The surface this nanobody covered on its target, an aromatic ring hydroxylase, took in the end of a helix, the loop after it and a stretch near the N-terminus. All the structures and binding effects here were computed, and none was measured.

Target sequence: MGMIQELNEERVIELLKECKDPELGIDVWTLGLIYEIKVTSSAVKIKMTLTSPTCPFGQMMISEIKDRLKLSGGASEVDVELTFNPPWEPPTKVRTMLGI

Starting nanobody: AVQLQASGGGFVQPGGSLRLSCAASGFTVDDGDMGWFRQAPGKEREFVSAITGSGGGQYYADSVKGRFTISRDNSKNTVYLQMNSLRAEDTATYYCAALEKNSRTNSGITYWGQGTQVTVSS

Predicted complex (target, then binder):
Amino acid sequence: MGMIQELNEERVIELLKECKDPELGIDVWTLGLIYEIKVTSSAVKIKMTLTSPTCPFGQMMISEIKDRLKLSGGASEVDVELTFNPPWEPPTKVRTMLGI
Amino acid sequence: AVQLQASGGGFVQPGGSLRLSCAASGFTVDDGDMGWFRQAPGKEREFVSAITGSGGGQYYADSVKGRFTISRDNSKNTVYLQMNSLRAEDTATYYCAALEKNSRTNSGITYWGQGTQVTVSS
């Protein structure tokens, strides 16, 4: 059934769960990398971090997030703000998965 | 290798219609999400429309809703953009894109076709 769907926060989270950190193989949502999501009609703003400020895959991960939100979610505009304040703190579930 | 061939652009008067085609090879059009972007001179590339894989939906930018229709023909492995009631502001290079969902190849890679020019002018 081909319905036009309005993008919402729940859908954005579903799509972020498809976007994996290439070193860890765990999605950016489960890793706790997503600090804020704001959805306004078809525009999305995401505030996020990386596991380390020196992560070499940061730009690639951001590009994947933007492309997926547009092609799979129908977002017209996607803005991703990268921050390391606060620094990433792995969630308890992730600490267990990584043995840390 | 995935290849996307966009075609169907041209020169048309305001109010006219065009149909863009995006033929895919190395990629089955219902296994991933596909769409159209456009870029006018001096502007950033903007989202136009997308069609998701089987069981999915269709999306449109607000500026094209009601005028453009995206569709898929699995027998021809092709995605179409029917553009009606064209306006001068629709003038742009239109790009087809595909997002592969197959996890066996590290999903998340976006493939782009070369652009096809659409010019709407009196």
């Amino acid at each position: 059934m081909g319905m036009i769907q309005e993008l919402n926060e729940e859908r954005v989270i579903e799509l972020l769960k498809e976007c994996k950190d290439p070193e860890l193989g765990i999605d950016v949502w489960t890793l706790g990398l997503i600090y804020e999501i704001k959805v306004t009609s078809s525009a999305v703003k995401i505030k996020m971090t990386l596991t380390s400020p020196t992560c070499p895959f940061g730009q690639m991960m951001i590009s994947e997030i933007k492309d997926r939100l547009k092609l799979s979610g129908g977002a017209s505009e996607v803005d991703v703000e990268l921050t390391f304040n606060p620094p990433w703190e792995p969630p308890t579930k992730v600490r267990t998965m990584l043995g840390i | 290798a995935v290849q996307l061939q966009a075609s169907g652009g041209g020169f048309v008067q305001p109010g006219g219609s065009l149909r863009l085609s995006c033929a895919a090879s190395g990629f089955t059009v219902d296994d991933g999400d596909m769409g159209w972007f456009r870029q006018a001179p001096g502007k950033e590339r903007e989202f136009v429309s997308a069609i998701t894989g089987s069981g999915g939906g269709q999306y449109y930018a607000d500026s094209v809703k009601g005028r453009f229709t995206i569709s898929r023909d699995n027998s021809k492995n092709t995605v179409y953009l029917q553009m009606n009631s064209l306006r001068a502001e629709d003038t742009a290079t239109y790009y087809c894109a595909a997002l592969e969902k197959n996890s066996r190849t590290n999903s998340g890679i976006t493939y782009w076709g070369q652009g096809t020019q659409v010019t709407v002018s009196s």

Numbering is sequential along each chain and follows no antibody scheme. In the starting model, target L71 was surrounded by binder D33 from CDR1, F37 from the framework, A50 from CDR2, and A97 and L99 from CDR3. Each mutant was made from the running best, initially this design, and compared with it.

The first mutant combined A to L at position 98 and G to A at position 108, both in CDR3. A98 had grazed target L71, and G108 had grazed target E64 and R68. Incorporating the pair was predicted to leave affinity about the same, so neither was kept. The binder took a different pose, with L98 brushing target F57 and A108 against target E23, so this said little about either side chain at the original site.

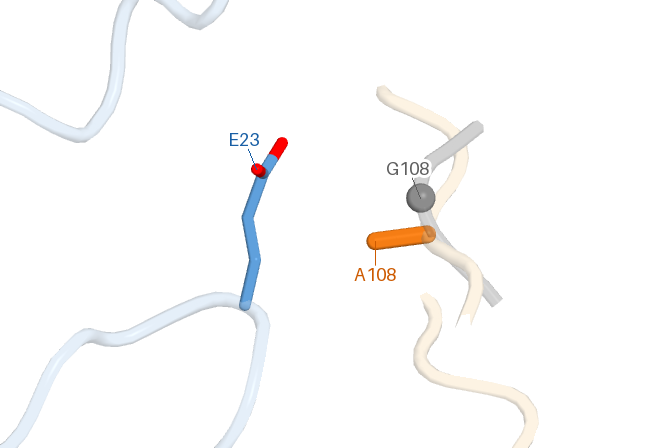
G to A at position 108 near target E23, with the old binder laid onto the new pose, the old side chain gray, the new one orange and the target's residues blue. Here and below, any dashes link polar atoms that lie close in one sampled model; the text goes by what most predictions agree on, which may be fewer bonds.

Next came D to V at position 33, where the aspartate had rested against target L71 and S72 and hydrogen-bonded to the serine. Predicted target engagement was comparable to the running best, and D33 stayed. The pose changed again, putting V33 against target P22, F57 and M60. That hydrophobic patch plausibly suited valine, whose side chain cannot hydrogen-bond.

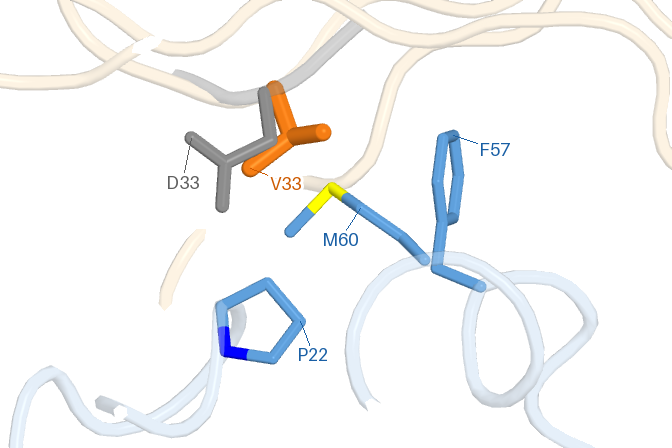
D to V at position 33 with target P22, F57 and M60, the old binder laid onto the new pose.

Y to Q at position 59 replaced a CDR2 tyrosine that had hydrogen-bonded to target Q5 and lain against Q5, G73 and G74. What this did to modelled binding was reduce it sharply, and it was dropped. No reliable pose emerged. Glutamine can still hydrogen-bond, so the missing ring was the likelier problem.

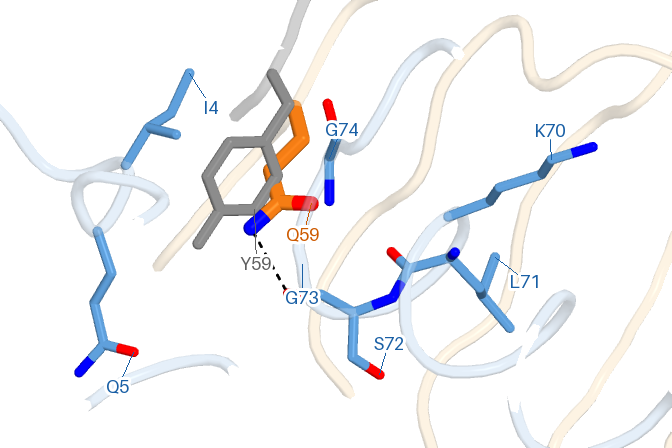
Y to Q at position 59, with target residues including Q5, G73 and G74.

When Y to L at position 59 was introduced at the same tyrosine, predicted binding declined steeply, and the tyrosine was retained. The binder could not be placed with confidence. Hydrophobicity alone was apparently not enough: glycines expose flat backbone, which a ring can cover better than a branched side chain.

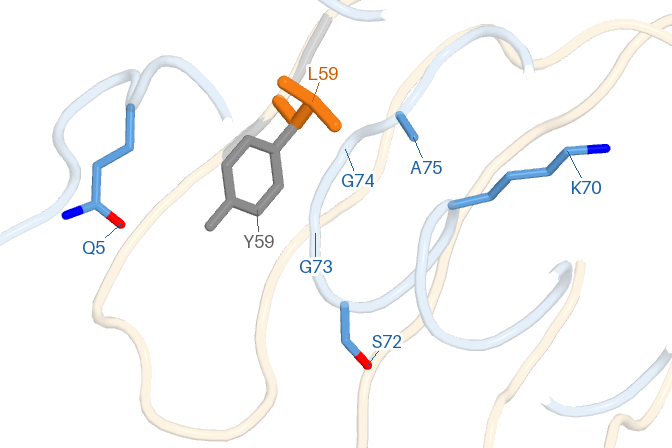
Y to L at position 59, overlaid on the earlier pose near target Q5, G73 and G74.

G to A at position 57 altered a CDR2 glycine that had only skimmed target M3. Adding the methyl group was expected to make binding tighter, and this mutant became the running best. A57 settled against target Q5, while binder Y59 lost its hydrogen bond to that residue. The new packing, perhaps helped by a stiffer loop, seemed to outweigh the loss.

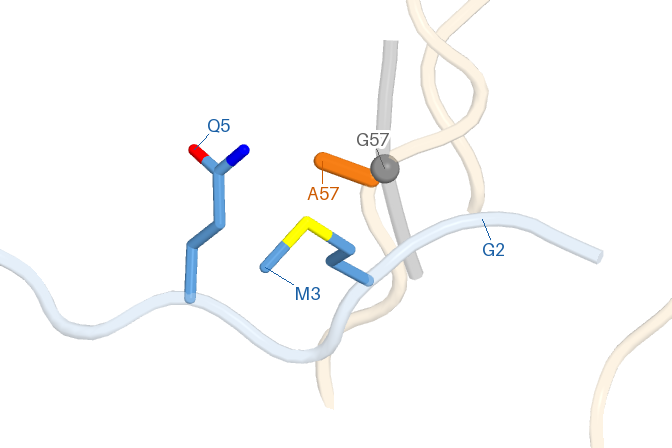
G to A at position 57, with target G2, M3 and Q5.

G to D at position 108 put a charge where glycine had lightly touched target E64 and R68. Carrying it, the binder was improved in predicted binding and took over as the running best. D108 formed a salt bridge with R68, which probably more than paid for the like charge of E64 nearby. Elsewhere, binder N106 gained packing and a hydrogen bond to the backbone of target P22, while binder Q58 lost contact with target G2.

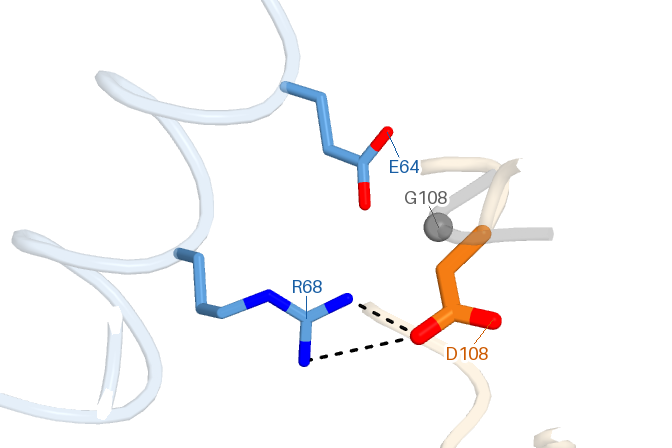
G to D at position 108, with target E64 and R68.

The next mutant paired D to Y at position 33 with Y to L at position 59. The aspartate had contacted target L71 and S72, and the tyrosine target Q5, G73 and G74. Incorporating both was predicted to reduce affinity greatly, and neither was kept. There was no dependable pose. Since L59 alone had been damaging earlier, nothing separate could be concluded about Y33.

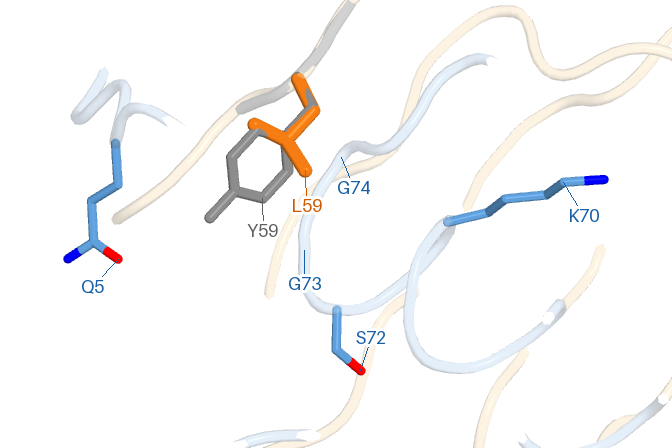
Y to L at position 59 in the double mutant, overlaid on the earlier pose near target Q5, S72, G73 and G74.

L to V at position 99 shortened a CDR3 side chain that had leaned on target R68. The computed effect on engagement was a large reduction, so leucine stayed. With no trustworthy pose to inspect, one could only infer that valine lacked the reach to meet the arginine's aliphatic stem.

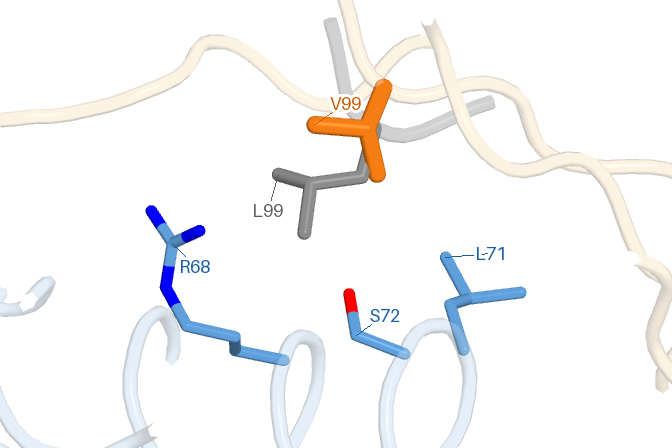
L to V at position 99, overlaid on the earlier pose beside target R68, L71 and S72.

G to D at position 55 changed a CDR2 residue with no consistent target contact. It did essentially nothing to predicted binding, and the running best stood. D55 just reached target G2. Binder Q58 and Y60 gained contact with target I4, and Q58 made a backbone-to-backbone hydrogen bond with target Q5, so extra contacts did not guarantee a better prediction.

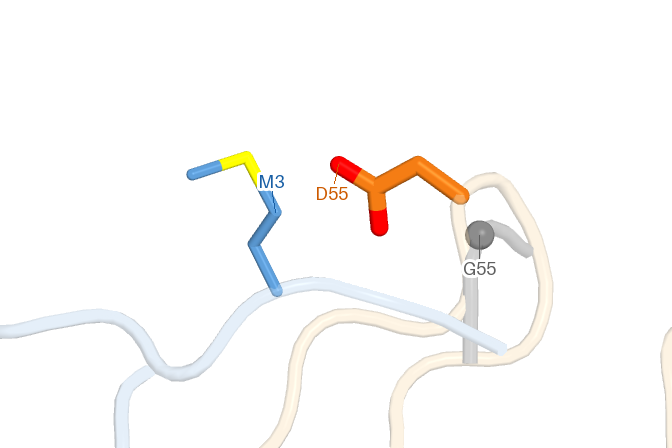
G to D at position 55, with target M3.

L to D at position 99 swapped the leucine lying against target R68 for an acid. When it was introduced, modelled binding fell a long way, and it was discarded. No convincing pose was found. Aspartate can pair with arginine, but this site seemed to need a longer, nonpolar side chain.

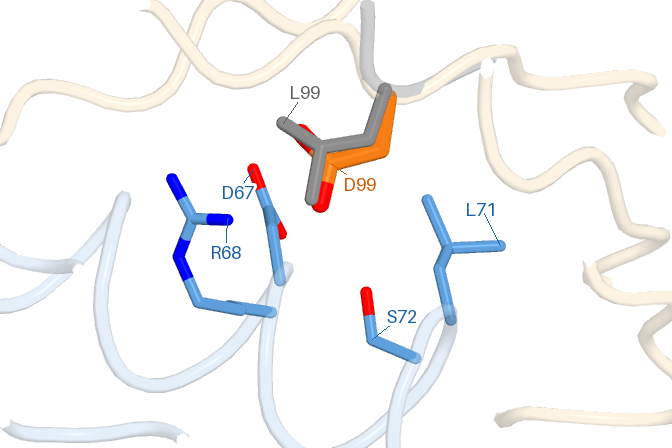
L to D at position 99, overlaid on the earlier pose beside target D67, R68, L71 and S72.

G to D at position 55 was then combined with E to V at position 100, in CDR3. Neither old residue had touched the target steadily. Adding the two was expected to tighten binding, and both were carried into the new running best. Neither new residue held a steady contact either. The backbone bond from binder Q58 to target Q5 and the contact of binder Y60 with target I4 appeared again, now with a salt bridge from binder K65 to target E6. Because D55 alone had been neutral on the same background, V100 apparently made the difference, alone or in concert with it. The contacts did not explain how.

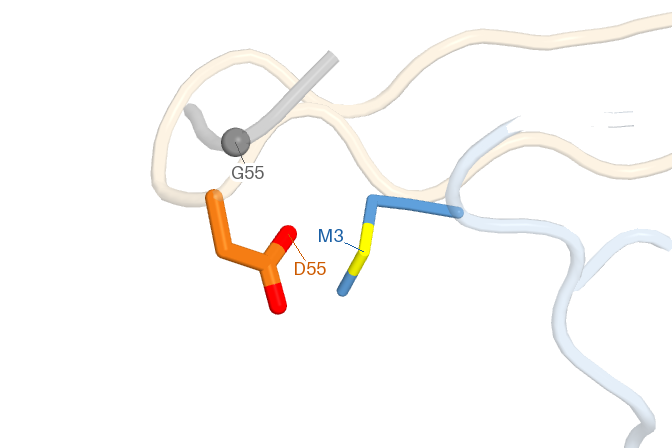
G to D at position 55 in the double mutant, with target M3.

A to L at position 97 enlarged a CDR3 alanine that had sat against target L71. With this replacement, the binder was severely impaired in predicted binding, and alanine was retained. The pose was uncertain, but leucine probably crowded the space that L71 needed.

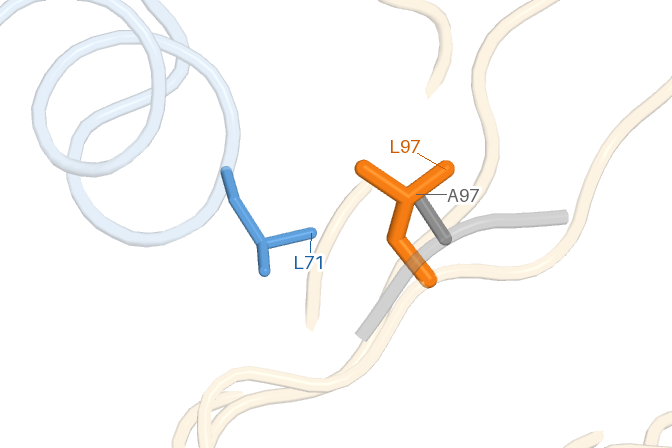
A to L at position 97, with target L71.

L to D at position 99 was tried again on the updated running best, where the leucine touched both target R68 and L71. Incorporating it was predicted to cut affinity heavily, and it was set aside. Again no reliable pose formed, suggesting that gains elsewhere could not offset a charge placed next to hydrophobic L71.

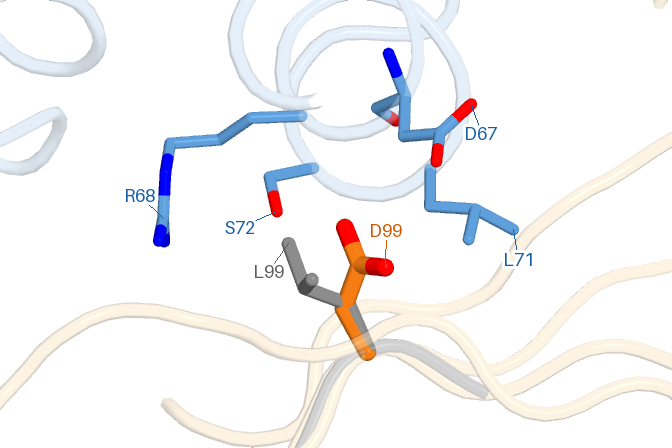
L to D at position 99, overlaid on the running best's pose near target D67, R68, L71 and S72.

G to F at position 35 put a ring in place of a CDR1 glycine that had scarcely met target L71. Modelled engagement came out far below the running best, so glycine stayed. The binder had no well-defined placement. As at position 97, the small residue had probably been leaving room for the target helix.

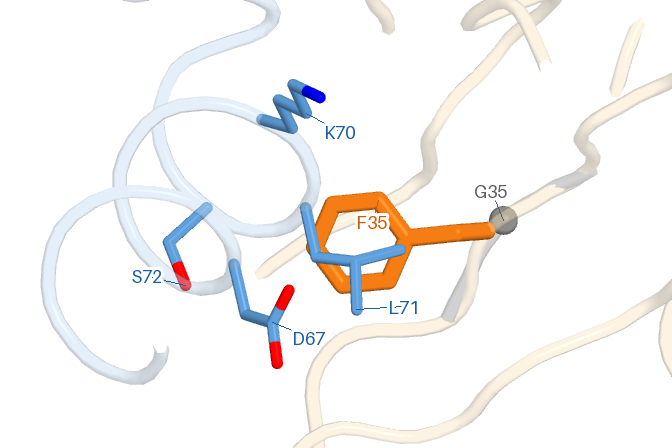
G to F at position 35, overlaid on the earlier pose near target D67, K70, L71 and S72.

D to N at position 33 neutralized the aspartate that had touched target L71 and hydrogen-bonded to target S72. This reduced predicted binding drastically and was not kept. No credible pose remained. Asparagine is nearly the same size, so the carboxylate itself, a strong hydrogen-bond acceptor, seemed important to this binding mode.

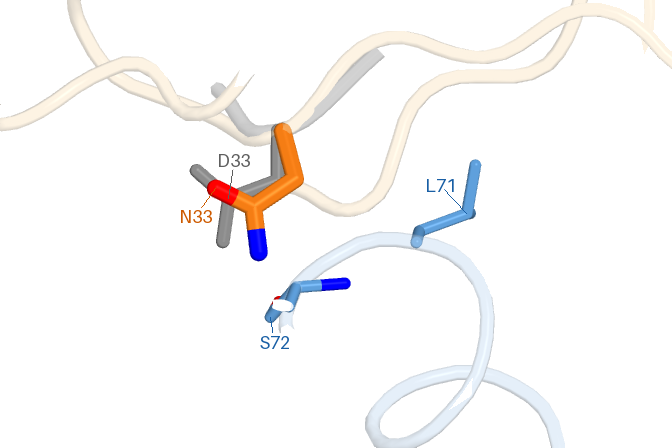
D to N at position 33, overlaid on the earlier pose beside target L71 and S72.

D to S at position 33 came together with Y to E at position 59, changing the residues that had met target L71 and S72, and target Q5, G73 and G74, respectively. When both were introduced, computed binding declined sharply, and the running best stood. The pose could not be resolved, nor the blame divided, as both positions had been sensitive on their own.

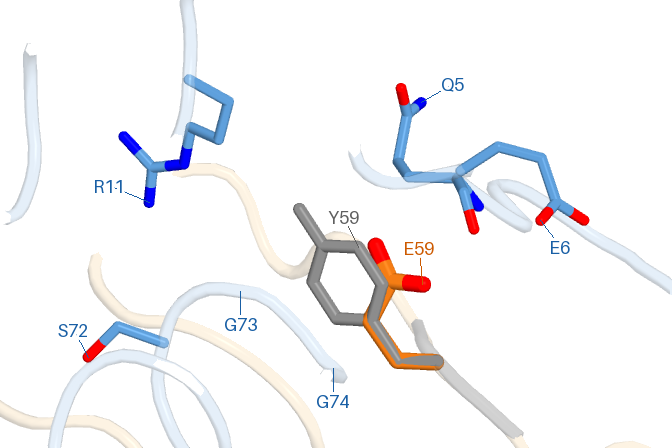
Y to E at position 59, overlaid on the earlier pose near target Q5, E6, R11, G73 and G74.

D to M at position 33 put a long nonpolar chain where aspartate had contacted target L71 and S72. Adding it was expected to make binding much weaker, and it was rejected. No dependable pose emerged, perhaps because the hydrogen bond to S72 was gone. Valine had been tolerated here, but on the starting design and in another pose.

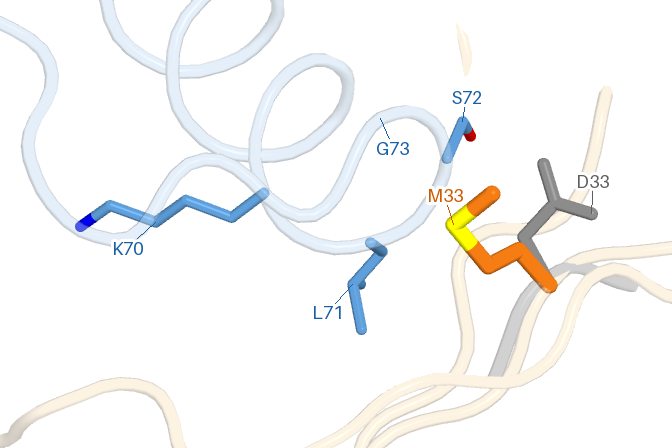
D to M at position 33, overlaid on the earlier pose near target K70, L71, S72 and G73.

The best design overall carried G to D at position 55, G to A at position 57, E to V at position 100 and G to D at position 108. It was predicted to bind far better than the start, with a confidently modelled interface.

Final nanobody: AVQLQASGGGFVQPGGSLRLSCAASGFTVDDGDMGWFRQAPGKEREFVSAITGSDGAQYYADSVKGRFTISRDNSKNTVYLQMNSLRAEDTATYYCAALVKNSRTNSDITYWGQGTQVTVSS

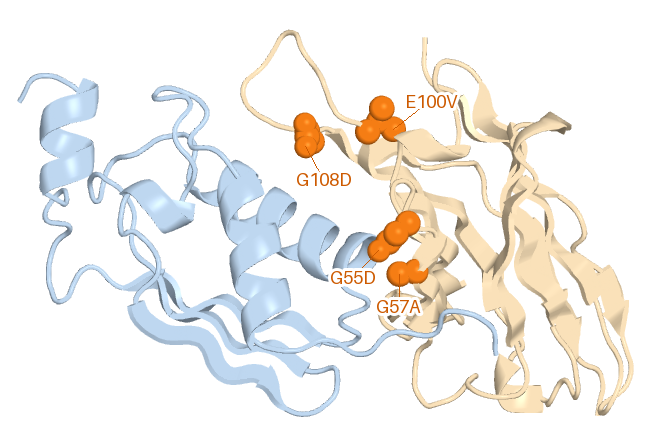
The whole final complex, with the target pale blue, the binder pale orange and the side chains that differ from the start as orange spheres.

The predictions favored a binder that enclosed target L71 with nonpolar F37, A50, A97 and L99, kept positions 35 and 97 small, and laid F47 against target K70 and the following loop. They favored an aspartate at binder position 33 for target S72, a tyrosine at 59 over target G73 and G74, and a full-length leucine at 99 against target R68. Around that core, they preferred alanine at 57 against target Q5, aspartate at 108 paired with target R68 and, for unclear reasons, valine at 100 alongside D55. The modelled rim was also held by hydrogen bonds from binder Q58 to the target's N-terminal backbone and from binder N106, S107 and T110 to target P22, E64 and D67, respectively, plus the salt bridge from binder K65 to target E6. What the predictions disfavored in this pose was bulk at binder positions 35 or 97, a shorter or acidic residue at 99, and loss of the ring at 59 or the carboxylate at 33.